Designing a minibinder for a Bacillaceae helix-turn-helix protein

The target is a helix-turn-helix domain-containing protein from Bacillaceae, possibly a single domain of it. The site spans helices and loops with many charged and polar side chains.

Target sequence: MGKDKEKTIYIGKVVKRLRKEKGWSQEKVALNSNLDRSYYGEIERNEKAPSLYVTFKLARGFEIEPEDLVREIKESTAFYDVFKDDDDDK

Starting 80-residue binder: QSIYERRAEQYTPQEVLDFARRRRPGDPGIEAILQELEAQVQQVAEQQGLPLQDLPDEAEREIDQLYRQFKVDILRYVLQ

Predicted starting complex, target first:
Amino acid sequence: MGKDKEKTIYIGKVVKRLRKEKGWSQEKVALNSNLDRSYYGEIERNEKAPSLYVTFKLARGFEIEPEDLVREIKESTAFYDVFKDDDDDK
Amino acid sequence: QSIYERRAEQYTPQEVLDFARRRRPGDPGIEAILQELEAQVQQVAEQQGLPLQDLPDEAEREIDQLYRQFKVDILRYVLQ
């Protein structure tokens, strides 16, 4: 059982890249996503990891499909490397 | 922390603003508080010499505090 705070999927790099590609402020993303601006800022800085529900709100705010956002997260996080310690025990 | 601070944490700035406008339709004090927030946010960006979409993290944190105070100011104004 690893440290819980170290075993999560942060999405800040992805949402920051998408926001910058659109030329949006953090306030614009938060407004479009119906999220508190401070909370969005924490997500973008990897200070908080969002729930699946919040992740879907962000997809709506960026005007993309949820599956497209999830795909960006997968590609950015090197998804299988996040769980590599679990495989090494085999 | 005041009752307004505790209550404000539960809502986004837009939700607080929408509530205030419904409670006191056409009240110019609500709009004055909003205009002050907008001016303060613009001032942070001007002091950085950068557009709002390109601010460093510290400036973004300053703006976060401005939005938090905005929610408190609105609630204090309309609930008194």

Every structure and binding verdict here is a prediction from modelling, not a measurement. Each design mutates the parent sequence, meaning the best binder so far. Residues belong to the binder unless marked as the target's.

What verdict would you give P13F+Q35R+Q53V+D64E? Loop residue Gln53 touches target Arg19, Gly23 and Trp24, while Asp64 in helix 4 pairs with target Arg37 and Arg45. Pro13 grazes target Asp36, and Gln35 has no stable contact. Favourable: predicted binding rises sharply, and this becomes the parent sequence. Val53 keeps a backbone hydrogen bond to target Arg19 and adds packing against target Lys20, while Glu64 keeps both salt bridges. Nonpolar packing and a longer acid may help, but neither is tested alone.

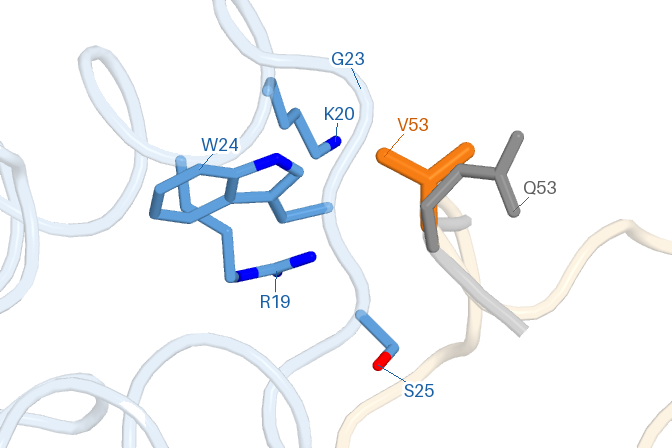
Q53V near target Arg19, Lys20 and Trp24, with the old side chain gray, the new one orange and target residues blue. In every panel, a dashed line is a polar contact in that particular model; only those that persist from model to model count as bonds in the text.

Does D54A+D57Y+E60K+Y67D give the target a stronger partner? Loop residue Asp54 pairs with target Lys20. In helix 4, Asp57 touches target Arg45, Glu60 pairs with target Arg37, and Tyr67 lies against target Glu27 and Arg37. No, a far weaker one is predicted. No reliable pose emerges, plausibly because three acids facing basic residues disappear together.

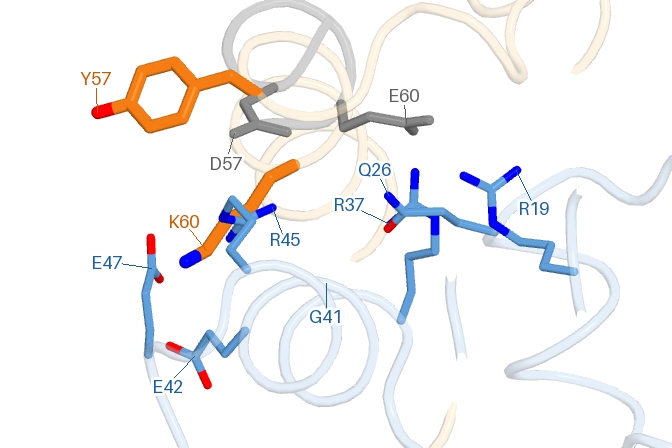
E60K+D57Y overlaid on the parent pose, near target Arg37 and Arg45.

Does I3P+V41R improve binding, or is it a liability? Neither Ile3 in helix 1 nor Val41 in helix 3 steadily touches the target. It is a predicted liability, although Arg41 gains a salt bridge to target Glu27. The contacts do not explain the loss, but proline may disturb helix 1.

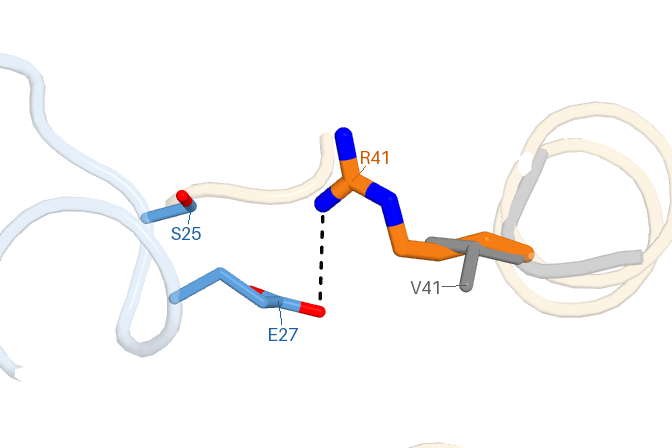
V41R near target Ser25 and Glu27.

Would E60N+E64H+Y67R+R68Y lose grip on the target? Glu60, Glu64 and Tyr67 all meet target Arg37, and Arg68 hydrogen-bonds to target Ser38. Yes, its modelled grip loosens greatly, leaving its placement uncertain. Removing two acids and adding a positive charge beside target Arg37 probably spoils the charge match.

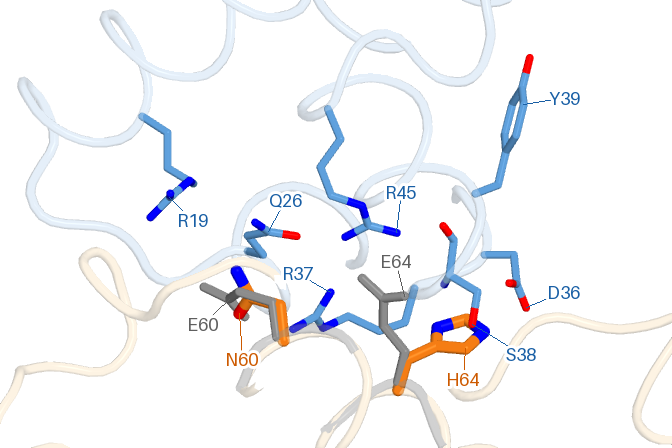
E64H+E60N overlaid on the parent pose, near target Gln26, Arg37 and Arg45.

How would you judge R61H+E64D? In helix 4, Arg61 pairs with target Glu47 beside the like-charged target Arg45, and Glu64 bridges target Arg37 and Arg45. Unfavourable: predicted binding goes down. His61 hydrogen-bonds to target Arg45 and Asp64 keeps both bridges, but the binder's bridges to target Glu47 and Lys20 vanish. These losses may outweigh gains elsewhere, including a bridge from Asp57 to target Lys16.

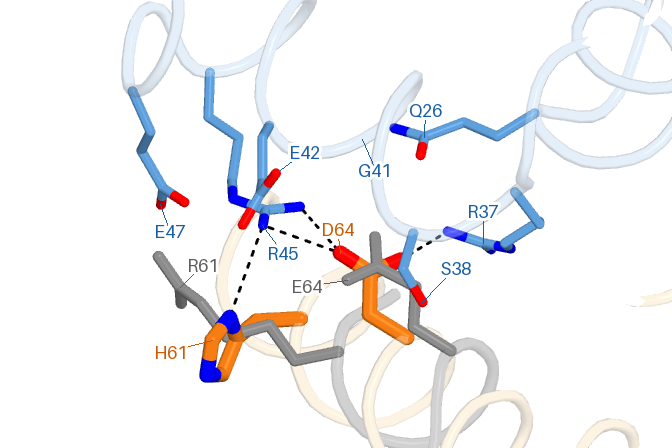
E64D+R61H near target Arg37, Arg45 and Glu47.

Is E15T+D54Q a stronger partner than the parent sequence? Glu15 in helix 2 only brushes target Asn34, while Asp54 pairs with target Lys20. No, it is predicted to be much weaker, with no dependable pose. Neutral glutamine cannot preserve the salt bridge, which may be the main cost.

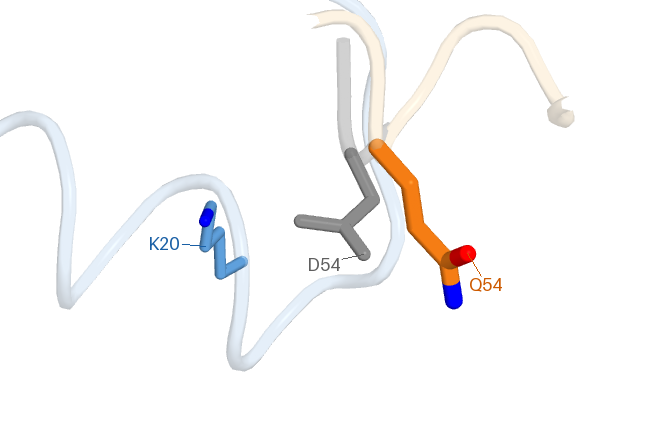
D54Q near target Lys20.

Does Q14H+D54N help binding or hinder it? Gln14 in helix 2 rests against target Leu31, and Asp54 offers its charge to target Lys20. It hinders predicted binding. His14 retains the leucine contact, while Asn54 hydrogen-bonds to the lysine. An amide of similar size seems only a partial substitute for the acid.

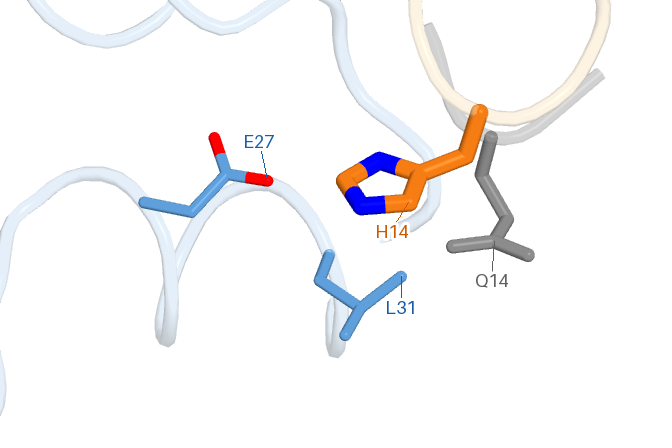
Q14H near target Glu27 and Leu31.

If E60K+I63F were made, would its hold slacken? Glu60 touches target Gln26 and pairs with target Arg37, which Ile63 in helix 4 just grazes. Yes, a large loss is expected, and no clear binding arrangement appears. Lysine probably repels the arginine, and phenylalanine may add crowding.

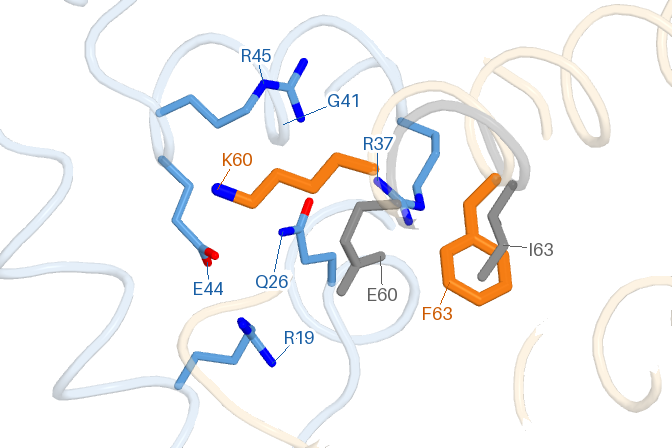
E60K+I63F overlaid on the parent pose, near target Gln26 and Arg37.

What is your verdict on D54W+Y67A? Asp54 bridges to target Lys20, and the Tyr67 ring lies against target Glu27 and Arg37. Unfavourable: computed binding falls steeply. The pose is unresolved, but losing both a charge pair and a broad packing surface is a likely cause.

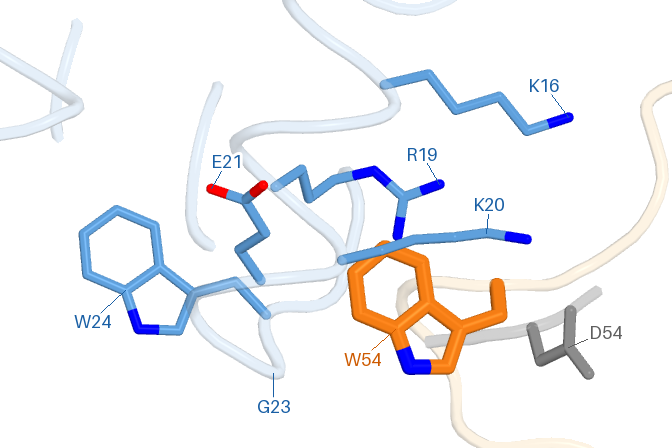
D54W overlaid on the parent pose, near target Arg19, Lys20 and Trp24.

Would the target find a stronger partner in D57E+E60H+I63V+Y67N? Asp57 touches target Arg45, while Glu60, Ile63 and Tyr67 gather around target Arg37. No, the prediction is a far weaker partner without a trustworthy pose. Position 57 stays acidic, but target Arg37 presumably loses both an acid and an aromatic neighbour.

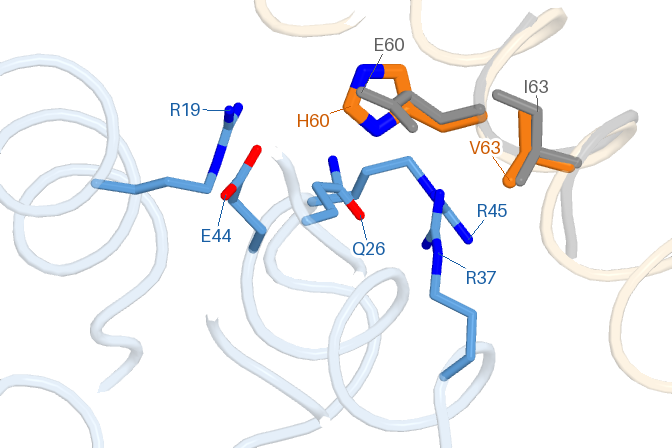
E60H+I63V overlaid on the parent pose, near target Gln26, Arg37 and Arg45.

Is Y11F+D54T+E64R+Y67W an asset or a liability? Loop residue Tyr11 skims target Asp36, Asp54 pairs with target Lys20, and Glu64 and Tyr67 both meet target Arg37. It is a severe predicted liability, and its contacts cannot be assigned. Arg64 would put a positive charge by two target arginines, probably compounding the loss of the acid at 54.

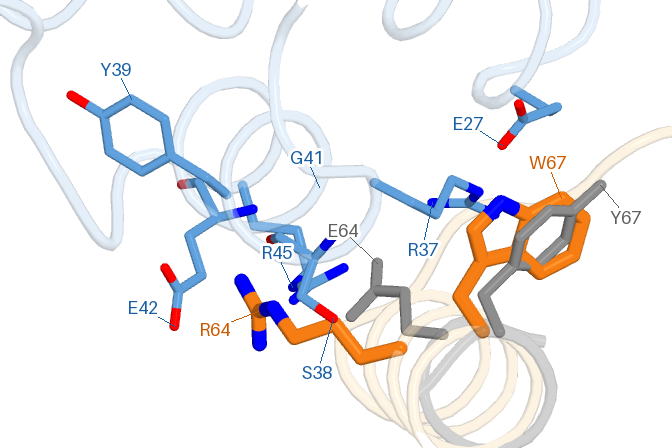
E64R+Y67W overlaid on the parent pose, near target Glu27, Arg37 and Arg45.

Would Y11K+T12R+E64W+Y67H loosen the binder's grip? Tyr11 and its loop neighbour Thr12 sit by target Asp36, with Thr12 also touching target Leu35. Glu64 bridges target Arg37 and Arg45 alongside Tyr67. Yes, the modelled grip is far looser, with no settled pose. Bulky, uncharged tryptophan cannot replace the two bridges, though any of the four mutations could contribute.

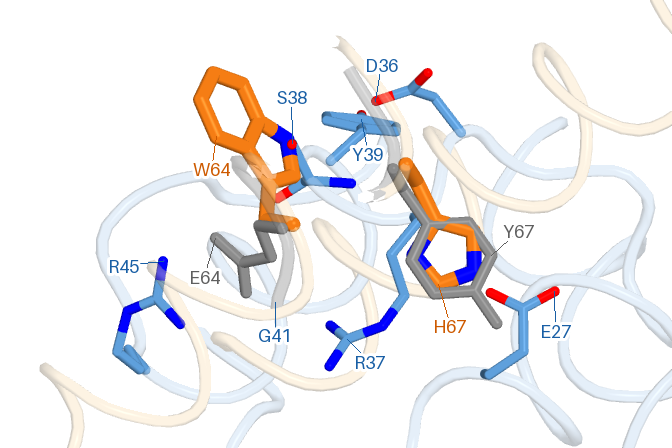
E64W+Y67H overlaid on the parent pose, near target Glu27, Arg37 and Arg45.

How would you rate E60D+R68E? Glu60 pairs with target Arg37, and Arg68, further along helix 4, hydrogen-bonds to target Ser38. Unfavourable: predicted binding drops sharply, and the placement is unreliable. Aspartate may be too short to reach its partner, or Glu68 may be repelled by target Asp36. This design cannot separate the two.

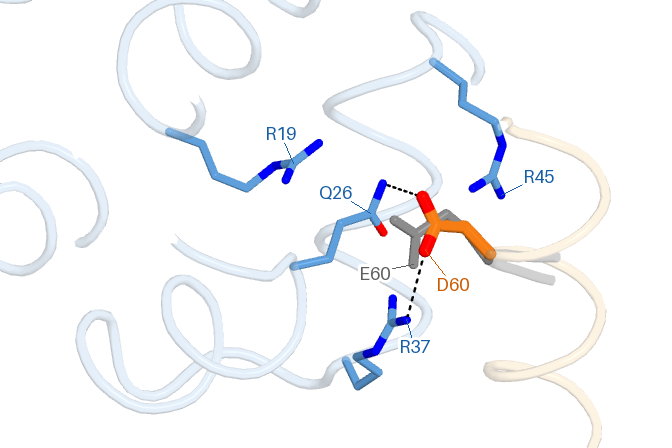
E60D near target Gln26 and Arg37.

Does I63K+E64S make a stronger partner? Ile63 lightly touches target Arg37, while Glu64 pairs with it and with target Arg45. No, a much weaker one is computed, lacking a credible pose. Removing an acid while adding a base probably suits this positive patch poorly.

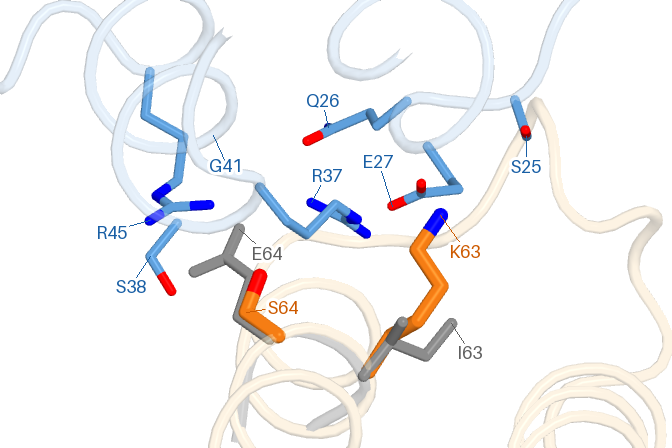
E64S+I63K overlaid on the parent pose, near target Arg37, Ser38 and Arg45.

Does V41R+E62Q improve binding or set it back? Neither Val41 in helix 3 nor Glu62 in helix 4 has a lasting target contact. It improves predicted binding and becomes the parent sequence. Arg41 forms a salt bridge with target Glu27, while Gln62 remains without a stable contact. The bridge plausibly helps, which would implicate proline in the I3P+V41R result, but V41R is not tested alone.

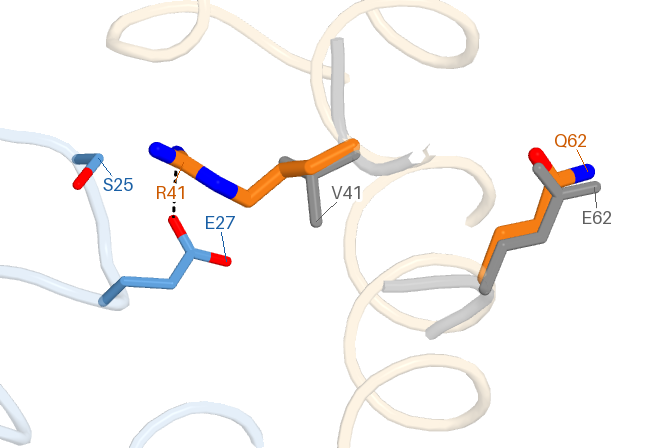
V41R+E62Q, shown with target Ser25 and Glu27.

Would E36Q+L52F lose grip on the target? Glu36 in helix 3 makes no persistent contact, and loop residue Leu52 brushes target Arg19 and Ser25. No, its predicted grip tightens, and it becomes the parent sequence. Phe52 settles against target Ser25, while Gln36 gains no steady partner. The larger ring may fill space better, though removing the charge at 36 could also matter.

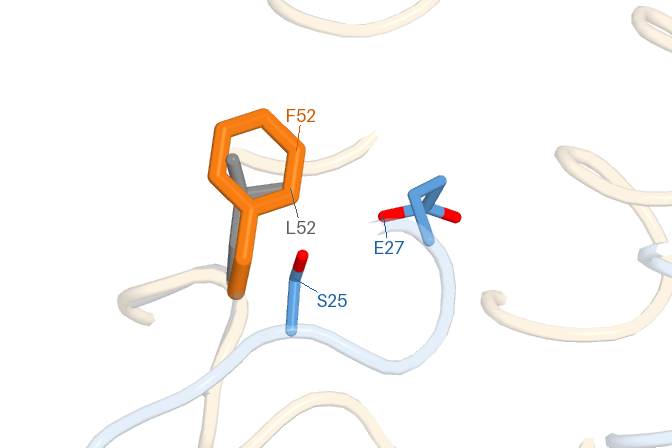
L52F near target Ser25 and Glu27.

What verdict does R41S+E64A earn? Arg41 pairs with target Glu27, and Glu64 with target Arg37 and Arg45. Unfavourable: predicted binding falls a long way, and no pose can be trusted. Neither small, neutral replacement can form those salt bridges, which probably explains the drop.

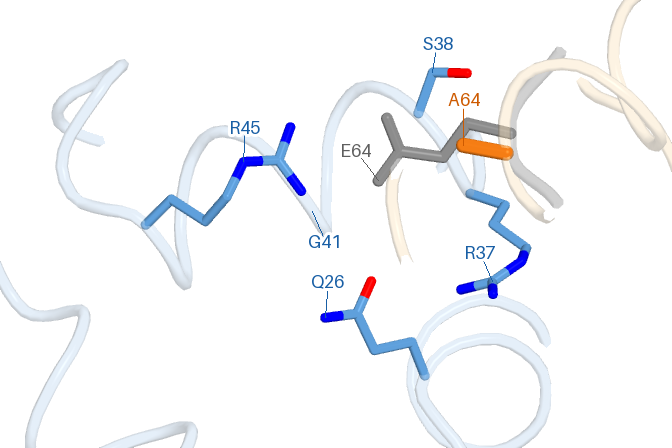
E64A near target Arg37, Ser38 and Arg45.

The best design overall carries P13F+Q35R+E36Q+V41R+L52F+Q53V+E62Q+D64E. It is predicted to bind far better than the starting binder, and its interface is modelled with confidence.

Final sequence: QSIYERRAEQYTFQEVLDFARRRRPGDPGIEAILRQLEAQRQQVAEQQGLPFVDLPDEAERQIEQLYRQFKVDILRYVLQ

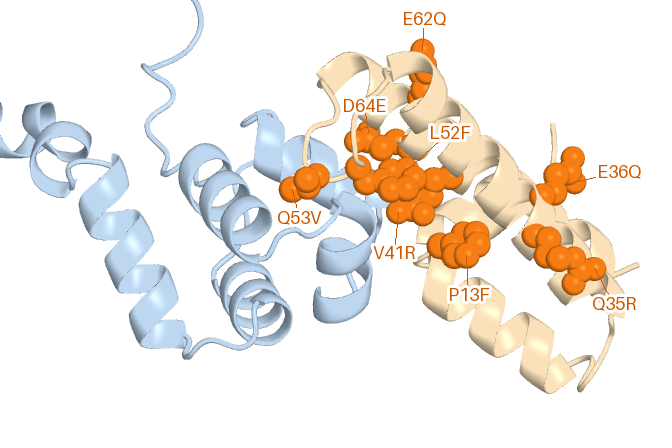
The final complex, with the target pale blue, the binder pale orange and side chains that differ from the start as orange spheres.

What does this target want from a binder? The predictions favour acids facing its basic residues: Asp54 at target Lys20, Glu60 at target Arg37, and Glu64 between target Arg37 and Arg45. Around these, they favour bases facing its acids, with Arg41, Arg61 and Lys71 meeting target Glu27, Glu47 and Asp36 respectively. Nonpolar Phe52 and Val53 cover the target loop from Gly23 to Ser25, Tyr67 lays its ring against target Glu27 and Arg37, and Arg68 hydrogen-bonds to target Ser38.

Because the mutations come in groups, these individual roles are inferences. On that basis, the predictions favour keeping tyrosine at 67, and avoiding proline in helix 1, added positive charge beside target Arg37, and neutral or basic side chains at 54, 60 and 64.